Interviewer: The target is a macro domain-containing protein from Acinetobacter, possibly just one domain of it, and the binder is a nanobody.

Target sequence: MYRYHNEEKVTALPNDQIFVFGSNLAGNHYRGAAKTALENFGAMQGVGRGWSGQSFAIPTKNEHDQAMPLHQIQHYIDDFKIYTRNHAKLTYFVTGVGCGSTGFHLQDIAPLFKGISENVILPSRFKQFLEQ

Starting nanobody: QVQLQESGGGLVQAGGSLRLSCTTSGLTSDILEVSWFRQAPGEEREFVGAIDLIFGITDYADSVKGRFTISRDNAKNTFYLQMNSLKTEDTAVYYCAAQVRDEEKPAWAVAYWGQGTQVTVSS

Folding the sequences together gives this model.
Amino acid sequence: MYRYHNEEKVTALPNDQIFVFGSNLAGNHYRGAAKTALENFGAMQGVGRGWSGQSFAIPTKNEHDQAMPLHQIQHYIDDFKIYTRNHAKLTYFVTGVGCGSTGFHLQDIAPLFKGISENVILPSRFKQFLEQ
Amino acid sequence: QVQLQESGGGLVQAGGSLRLSCTTSGLTSDILEVSWFRQAPGEEREFVGAIDLIFGITDYADSVKGRFTISRDNAKNTFYLQMNSLKTEDTAVYYCAAQVRDEEKPAWAVAYWGQGTQVTVSS
């Protein structure tokens, strides 16, 4: 059983939770969840992947703000899975990574999170594509 | 606190090689990742590559894949950026950075930066 949230916009989280958002590799956090991460969760301009402040960037776009192929995004999500297993005392609050301005459908992105550890909270929109 | 010091920059001909070093000191046990960035005059800082300290997994920008390699010394306080097949567009100030877990806020990572080292690739 996966954990789910229904929040559309979040500007604060408990101090043991990390805001996980979709980014471009240039770290230009100018809209959507990336802008929220920059303004509220300590994401840094110029840092387009990994843990920064109370946030974690999963790249979905290259350094030119163009969508990556799904298999490349899968590599970053697989790295995120490993990361979360090694930080089990923290909780990761995952937004709709890749499903905003990057333009992927939920059916393409949500299955990439199969096998995620218990310390990850996924958007409830992913449920129909992860379970069954 | 973590301090970072880059070295090994200089002038090199296109097609040549250079190895940069990033030496870490201070409270280094909380370092999660070491990364390299570069910045050319009038341009935004760009990601070059990173190594995580748990599994040693590396990641690289597309523009440097196959040419640049990140590694770590046996004493685990120095990180290297091996740059091969250098091009004039690789000319930049190169910075290393460390992401360090905050002792008081367990979900927060703080970035520490070096002062940079100049790499100039001539044609």

Where do they meet?

Designer: The nanobody covers a target loop carrying Arg49, Trp51 and Gly53, plus a neighbouring helix. Numbering is sequential along each chain, with no antibody scheme. All structures and effects here are computed predictions, not measurements.

Interviewer: The first trial is p.Ala109Arg, in CDR3. What happens?

Designer: A large predicted loss. Binder Ala109 rests against target Trp51 and shares a backbone hydrogen bond with target Gly53. With arginine, no reliable complex emerges, which suggests that so long a side chain does not fit.

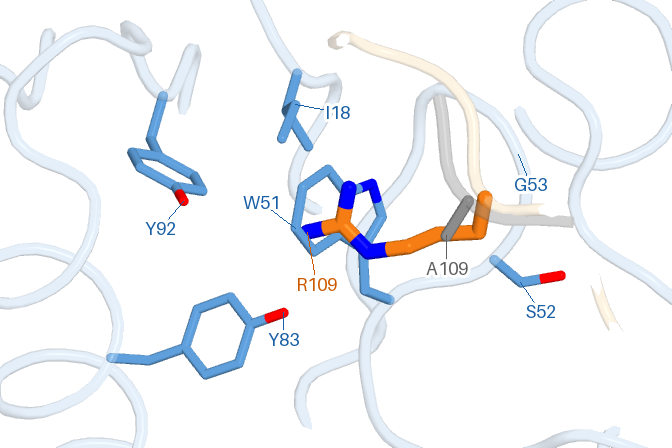
The p.Ala109Arg variant laid onto the earlier pose, with the old side chain gray, the new one orange and target residues, including Trp51 and Gly53, blue. Throughout, dashed lines are the polar contacts of just the one model drawn; the text follows the consensus of the predictions, so the two can differ.

Interviewer: And p.Ala107Thr/p.Ala109Asn, in the same loop?

Designer: That is predicted to impair binding severely. Binder Ala107 touches target Asp16 and Ile18, and its backbone hydrogen-bonds to target Trp51. The variant cannot be placed with confidence; crowding is plausible, but neither replacement can be singled out.

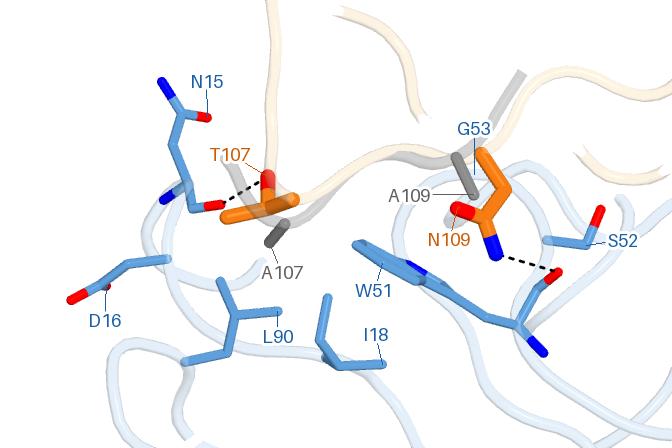
The p.Ala107Thr/p.Ala109Asn pair with target Asp16, Ile18, Trp51 and Gly53.

Interviewer: What about p.Ile57Arg/p.Ala107Gly, spanning CDR2 and CDR3?

Designer: Predicted binding is stronger, and this becomes the running best. Binder Ile57 only grazes target Ile82, whereas arginine lies against target His75 and Asp79, forming a salt bridge with the latter. Gly107 gives up alanine's packing but keeps the backbone bond to target Trp51. The new charge pair is a likely contributor, though this trial does not isolate it.

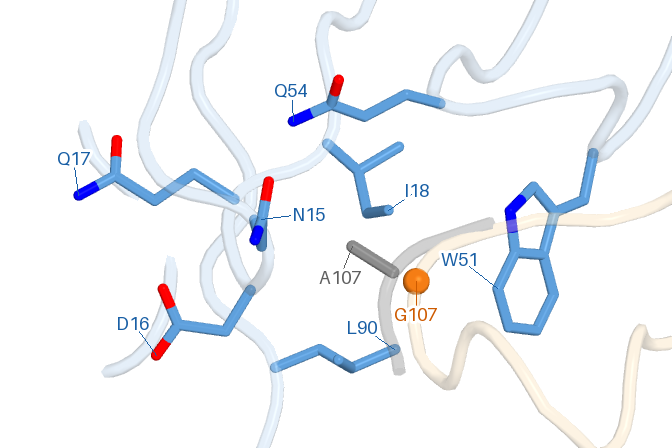
The p.Ala107Gly replacement with target Asn15, Asp16, Ile18 and Trp51.

Interviewer: How does p.Lys105Arg, in CDR3, fare?

Designer: It brings a predicted gain and is carried forward. Neither side chain holds a steady target contact in this comparison, so there is no direct explanation. Elsewhere, binder Gly107 gains a backbone hydrogen bond with target Asn15, and framework Trp113 meets target Met44, so the loop may settle differently.

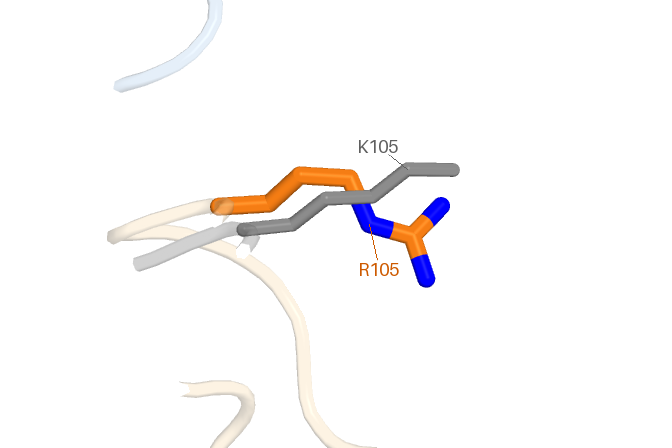
The p.Lys105Arg replacement, with no target residue near enough to draw.

Interviewer: Back in CDR2, what does p.Arg57Phe do?

Designer: Predicted binding is much weaker. In the running best, Arg57 pairs with target Asp79 and its backbone bonds to target Arg49. Phenylalanine yields no dependable pose, plausibly because its ring cannot supply the positive charge.

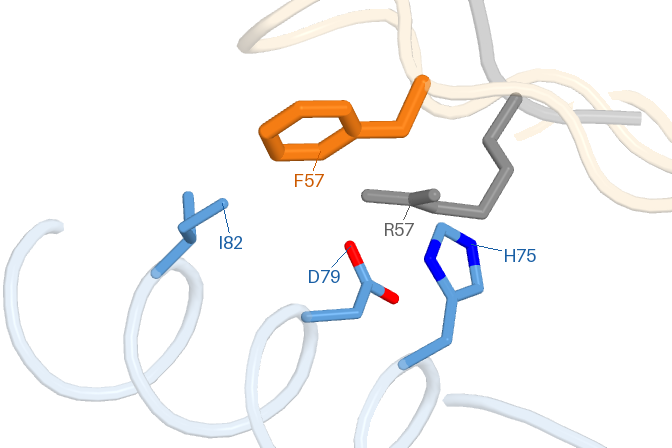
The p.Arg57Phe replacement with target His75, Asp79 and Ile82.

Interviewer: And p.Pro106Arg, in CDR3?

Designer: Another large predicted loss. Binder Pro106 only brushes target Asn15, Trp51 and Leu90, yet the variant has no trustworthy placement. Such light contacts explain little; proline's rigid ring may be holding the loop in shape.

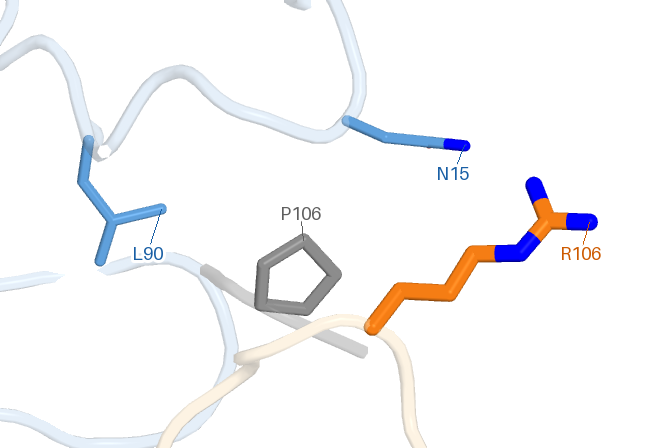
The p.Pro106Arg replacement with target Asn15 and Leu90.

Interviewer: What comes of p.Ile51Tyr/p.Arg57Asn/p.Trp108Thr?

Designer: Together they are predicted to impair binding greatly. Binder Ile51, in CDR2, hardly reaches target Arg49, but Arg57 supplies its salt bridge, and Trp108, in CDR3, covers target Gly42, Gly53 and Gln54. The variant's pose is uncertain. Losing the charge, losing the ring or adding tyrosine's bulk could each contribute.

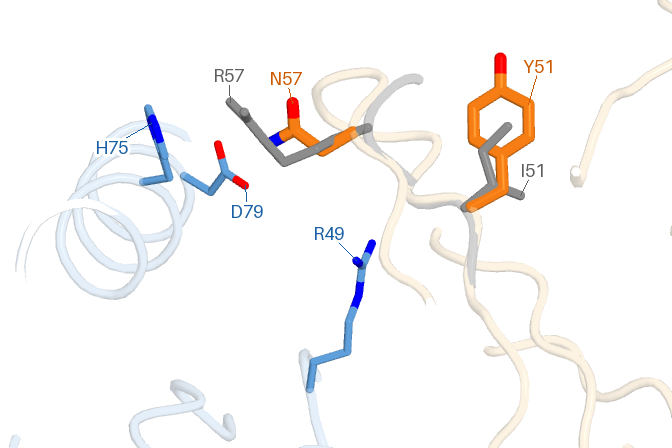
The p.Ile51Tyr/p.Arg57Asn replacements laid onto the earlier pose, with target Arg49, His75 and Asp79.

Interviewer: How about p.Arg101Leu, in CDR3?

Designer: Predicted binding is about the same, so the running best stands. Both side chains lean on target Trp51, suggesting that a hydrocarbon surface is enough there and the charge is dispensable.

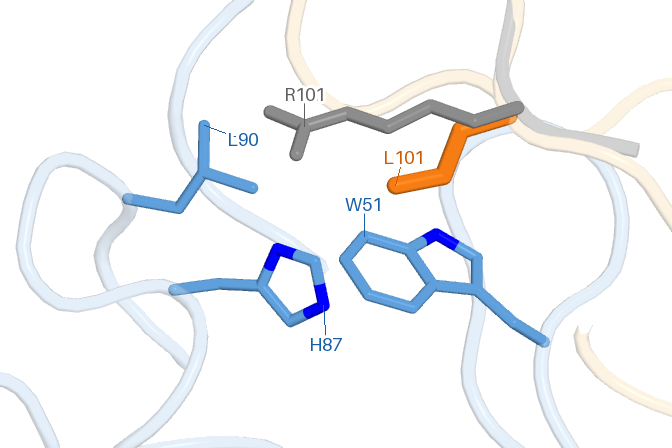
The p.Arg101Leu replacement with target Trp51, His87 and Leu90.

Interviewer: What does p.Trp108Met give?

Designer: A large predicted loss. Tryptophan spreads across target Gly42, Gly53 and Gln54, while methionine produces no convincing complex. Glycines leave their backbone exposed, and a flat ring probably covers that surface better than a flexible chain.

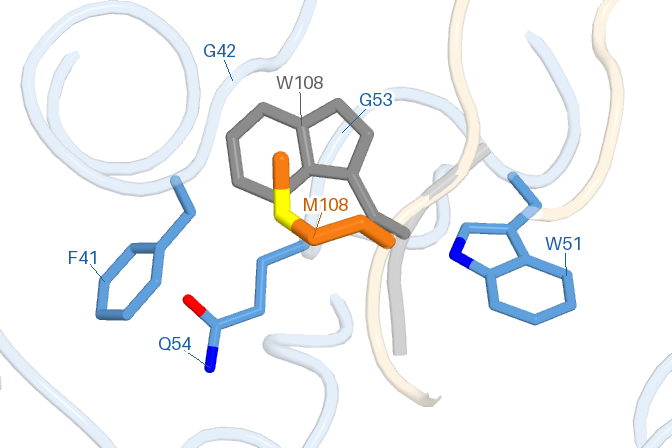
The p.Trp108Met replacement with target Gly42, Gly53 and Gln54.

Interviewer: And p.Phe55Leu, in CDR2?

Designer: It is predicted to improve binding and joins the running best. Leucine keeps phenylalanine's contacts with target Asp79 and Ile82 and adds Tyr83. Binder Asp52 also gains packing against that tyrosine, and binder Ile54 against target Asn86, although some hydrogen bonds elsewhere disappear. The smaller side chain may let CDR2 fit the helix more snugly.

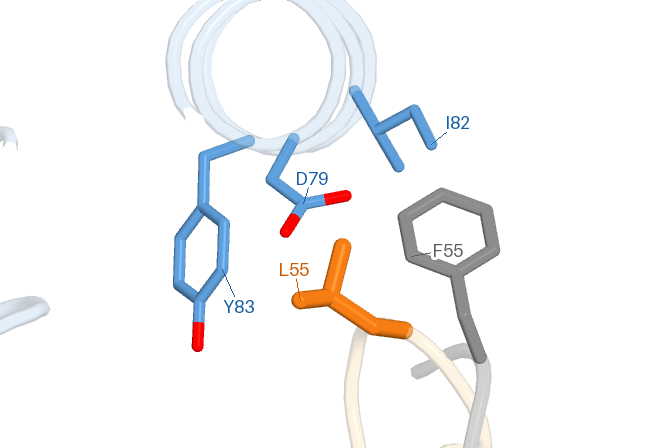
The p.Phe55Leu replacement with target Asp79, Ile82 and Tyr83.

Interviewer: What about leucine nearby, with p.Arg57Leu?

Designer: Predicted binding is far weaker. Arginine's salt bridge to target Asp79 gives way to a glancing touch. Together with the phenylalanine result, this suggests that the acidic spot prefers a positive partner to a hydrophobic one.

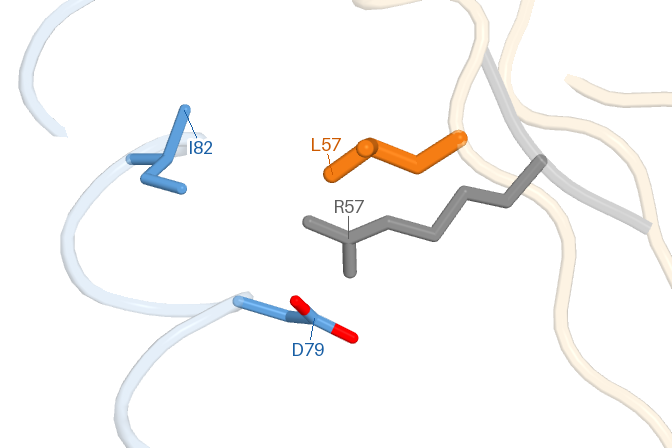
The p.Arg57Leu replacement with target Asp79 and Ile82.

Interviewer: How does p.Glu33Gly/p.Arg101Leu/p.Trp108Phe turn out?

Designer: As a predicted loss. Binder Glu33, in CDR1, forms a salt bridge with target Arg49, and glycine makes no lasting contact. Leu101 still meets target Trp51, and Phe108 still covers target Gly53 and Gln54. Since p.Arg101Leu alone is neutral in an earlier design, the missing bridge or the smaller ring is the likelier cause.

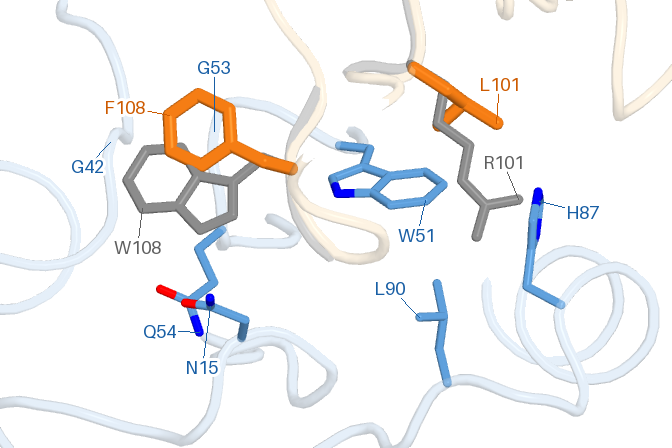
The p.Arg101Leu/p.Trp108Phe replacements with target Trp51, Gly53 and Gln54.

Interviewer: And the swap between isomers, p.Leu55Ile?

Designer: There is no appreciable predicted change, and leucine stays. Isoleucine retains target Asp79 and Tyr83 but loses Ile82, so this position seems to tolerate either branching pattern.

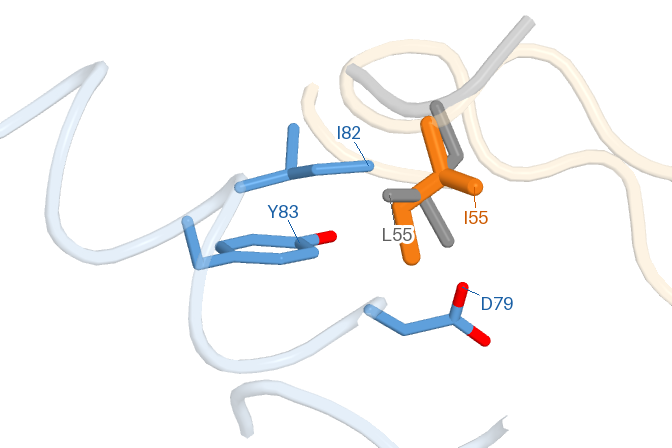
The p.Leu55Ile replacement with target Asp79, Ile82 and Tyr83.

Interviewer: In CDR3, what follows from p.Ala109Gly?

Designer: It is predicted to impair binding sharply. The backbone bond with target Gly53 survives, but the packing against target Trp51 goes, as does binder Ala111's contact with target Met44. Alanine's methyl group probably both fills a small space and restrains the loop.

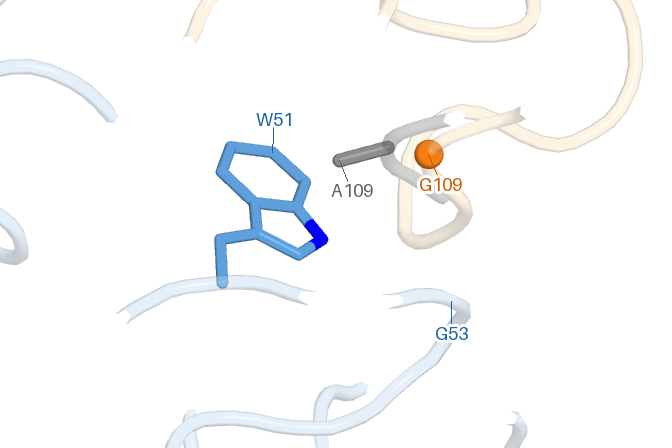
The p.Ala109Gly replacement with target Trp51 and Gly53.

Interviewer: And p.Ala109Asn by itself?

Designer: Predicted binding is weaker. Asparagine keeps alanine's contacts, adds packing against target Ser52, and hydrogen-bonds to the backbone of target Trp51 and Gly53. Those additions do not explain a loss; perhaps burying a larger, polar group costs more than its bonds repay.

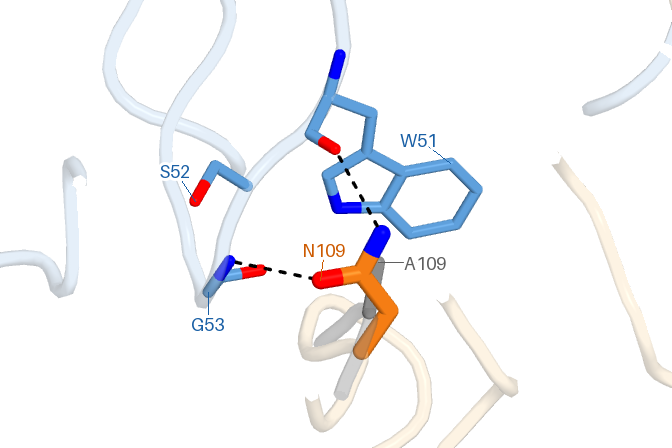
The p.Ala109Asn replacement with target Trp51, Ser52 and Gly53.

Interviewer: What does p.Asp52Val do in CDR2?

Designer: It leaves predicted binding essentially level and is not kept. Aspartate both touches and hydrogen-bonds to target Tyr83, while valine only touches it. That bond may matter little, or new packing elsewhere may offset its loss.

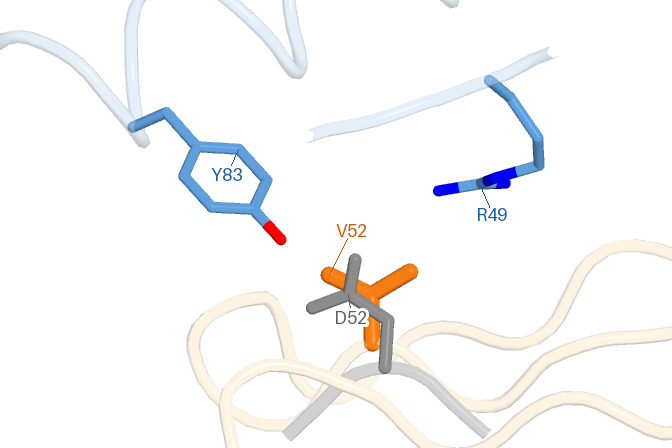
The p.Asp52Val replacement with target Arg49 and Tyr83.

Interviewer: How about p.Gly107His, in CDR3?

Designer: That is a predicted loss. Glycine bonds through its backbone to target Asn15 and Trp51. Histidine trades those links for a side-chain bond to the Asn15 backbone and packing against target Asn15 and Gln54, while binder Pro106 loses touch with target Asn15 and Asp16. The added bulk may displace the loop.

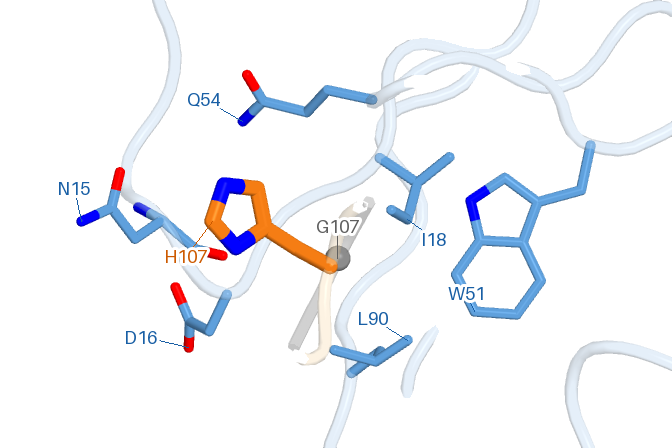
The p.Gly107His replacement with target Asn15, Asp16, Trp51 and Gln54.

Interviewer: And p.Asp30Glu/p.Ile54Leu/p.Asp59Phe, across CDR1 and CDR2?

Designer: A large predicted gain makes this the running best. Binder position 30 has no stable target contact either way. Leu54 keeps target Tyr83 and Asn86 while exchanging His87 for Ile82. At binder position 59, a salt bridge with target Arg49 gives way to packing against both that arginine and target Tyr76. An aromatic ring suits those flat side chains, but the credit cannot be divided among the replacements.

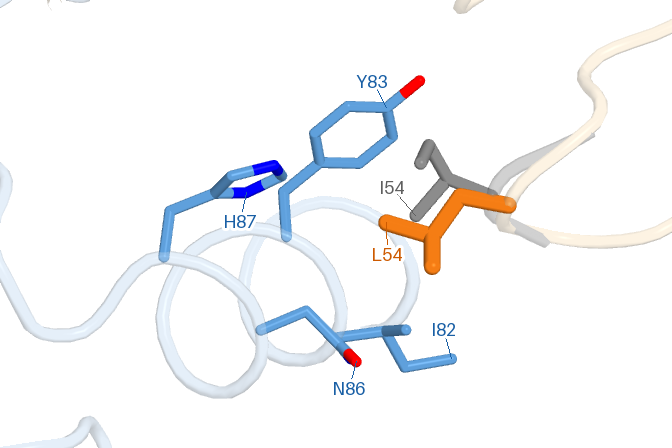
The p.Ile54Leu replacement with target Ile82, Tyr83, Asn86 and His87.

Interviewer: Which design is best overall?

Designer: That one, carrying p.Asp30Glu/p.Ile54Leu/p.Phe55Leu/p.Ile57Arg/p.Asp59Phe/p.Lys105Arg/p.Ala107Gly. Its interface is modelled with confidence, and its predicted binding is much stronger than the starting nanobody's.

Final sequence: QVQLQESGGGLVQAGGSLRLSCTTSGLTSEILEVSWFRQAPGEEREFVGAIDLLLGRTFYADSVKGRFTISRDNAKNTFYLQMNSLKTEDTAVYYCAAQVRDEERPGWAVAYWGQGTQVTVSS

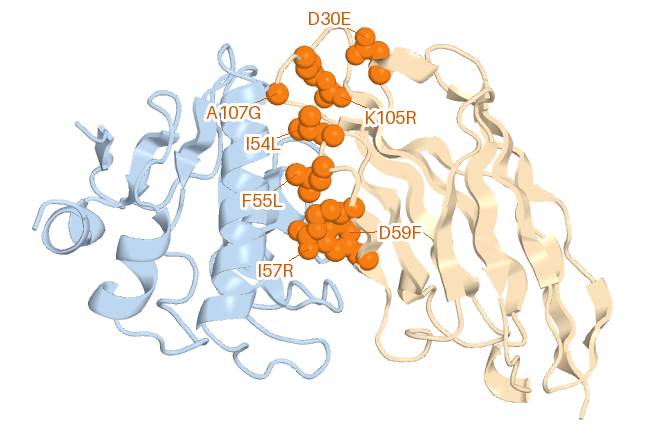
The whole final complex, with the target pale blue, the binder pale orange and side chains that differ from the start as orange spheres.

Interviewer: So what does this target want from a binder?

Designer: Around target Trp51 and Gly53, the predictions favor a close-fitting CDR3 that bonds through its backbone: Pro106, a small residue such as Gly107, a broad ring at Trp108 and alanine at 109. Binder position 101 accepts arginine or leucine, and Arg105 is favored for unclear reasons.

Along the target helix, they favor binder Arg57 opposite target Asp79, and branched aliphatic side chains at binder positions 54 and 55 against target Ile82 and Tyr83. The best design surrounds target Arg49 with the binder's acidic Glu33 and aromatic Phe59, though neither is tested alone.

The predictions argue against hydrophobic replacements for binder Arg57, arginine at 106, bulk at 107, a non-aromatic residue at 108, and either shrinking or enlarging Ala109.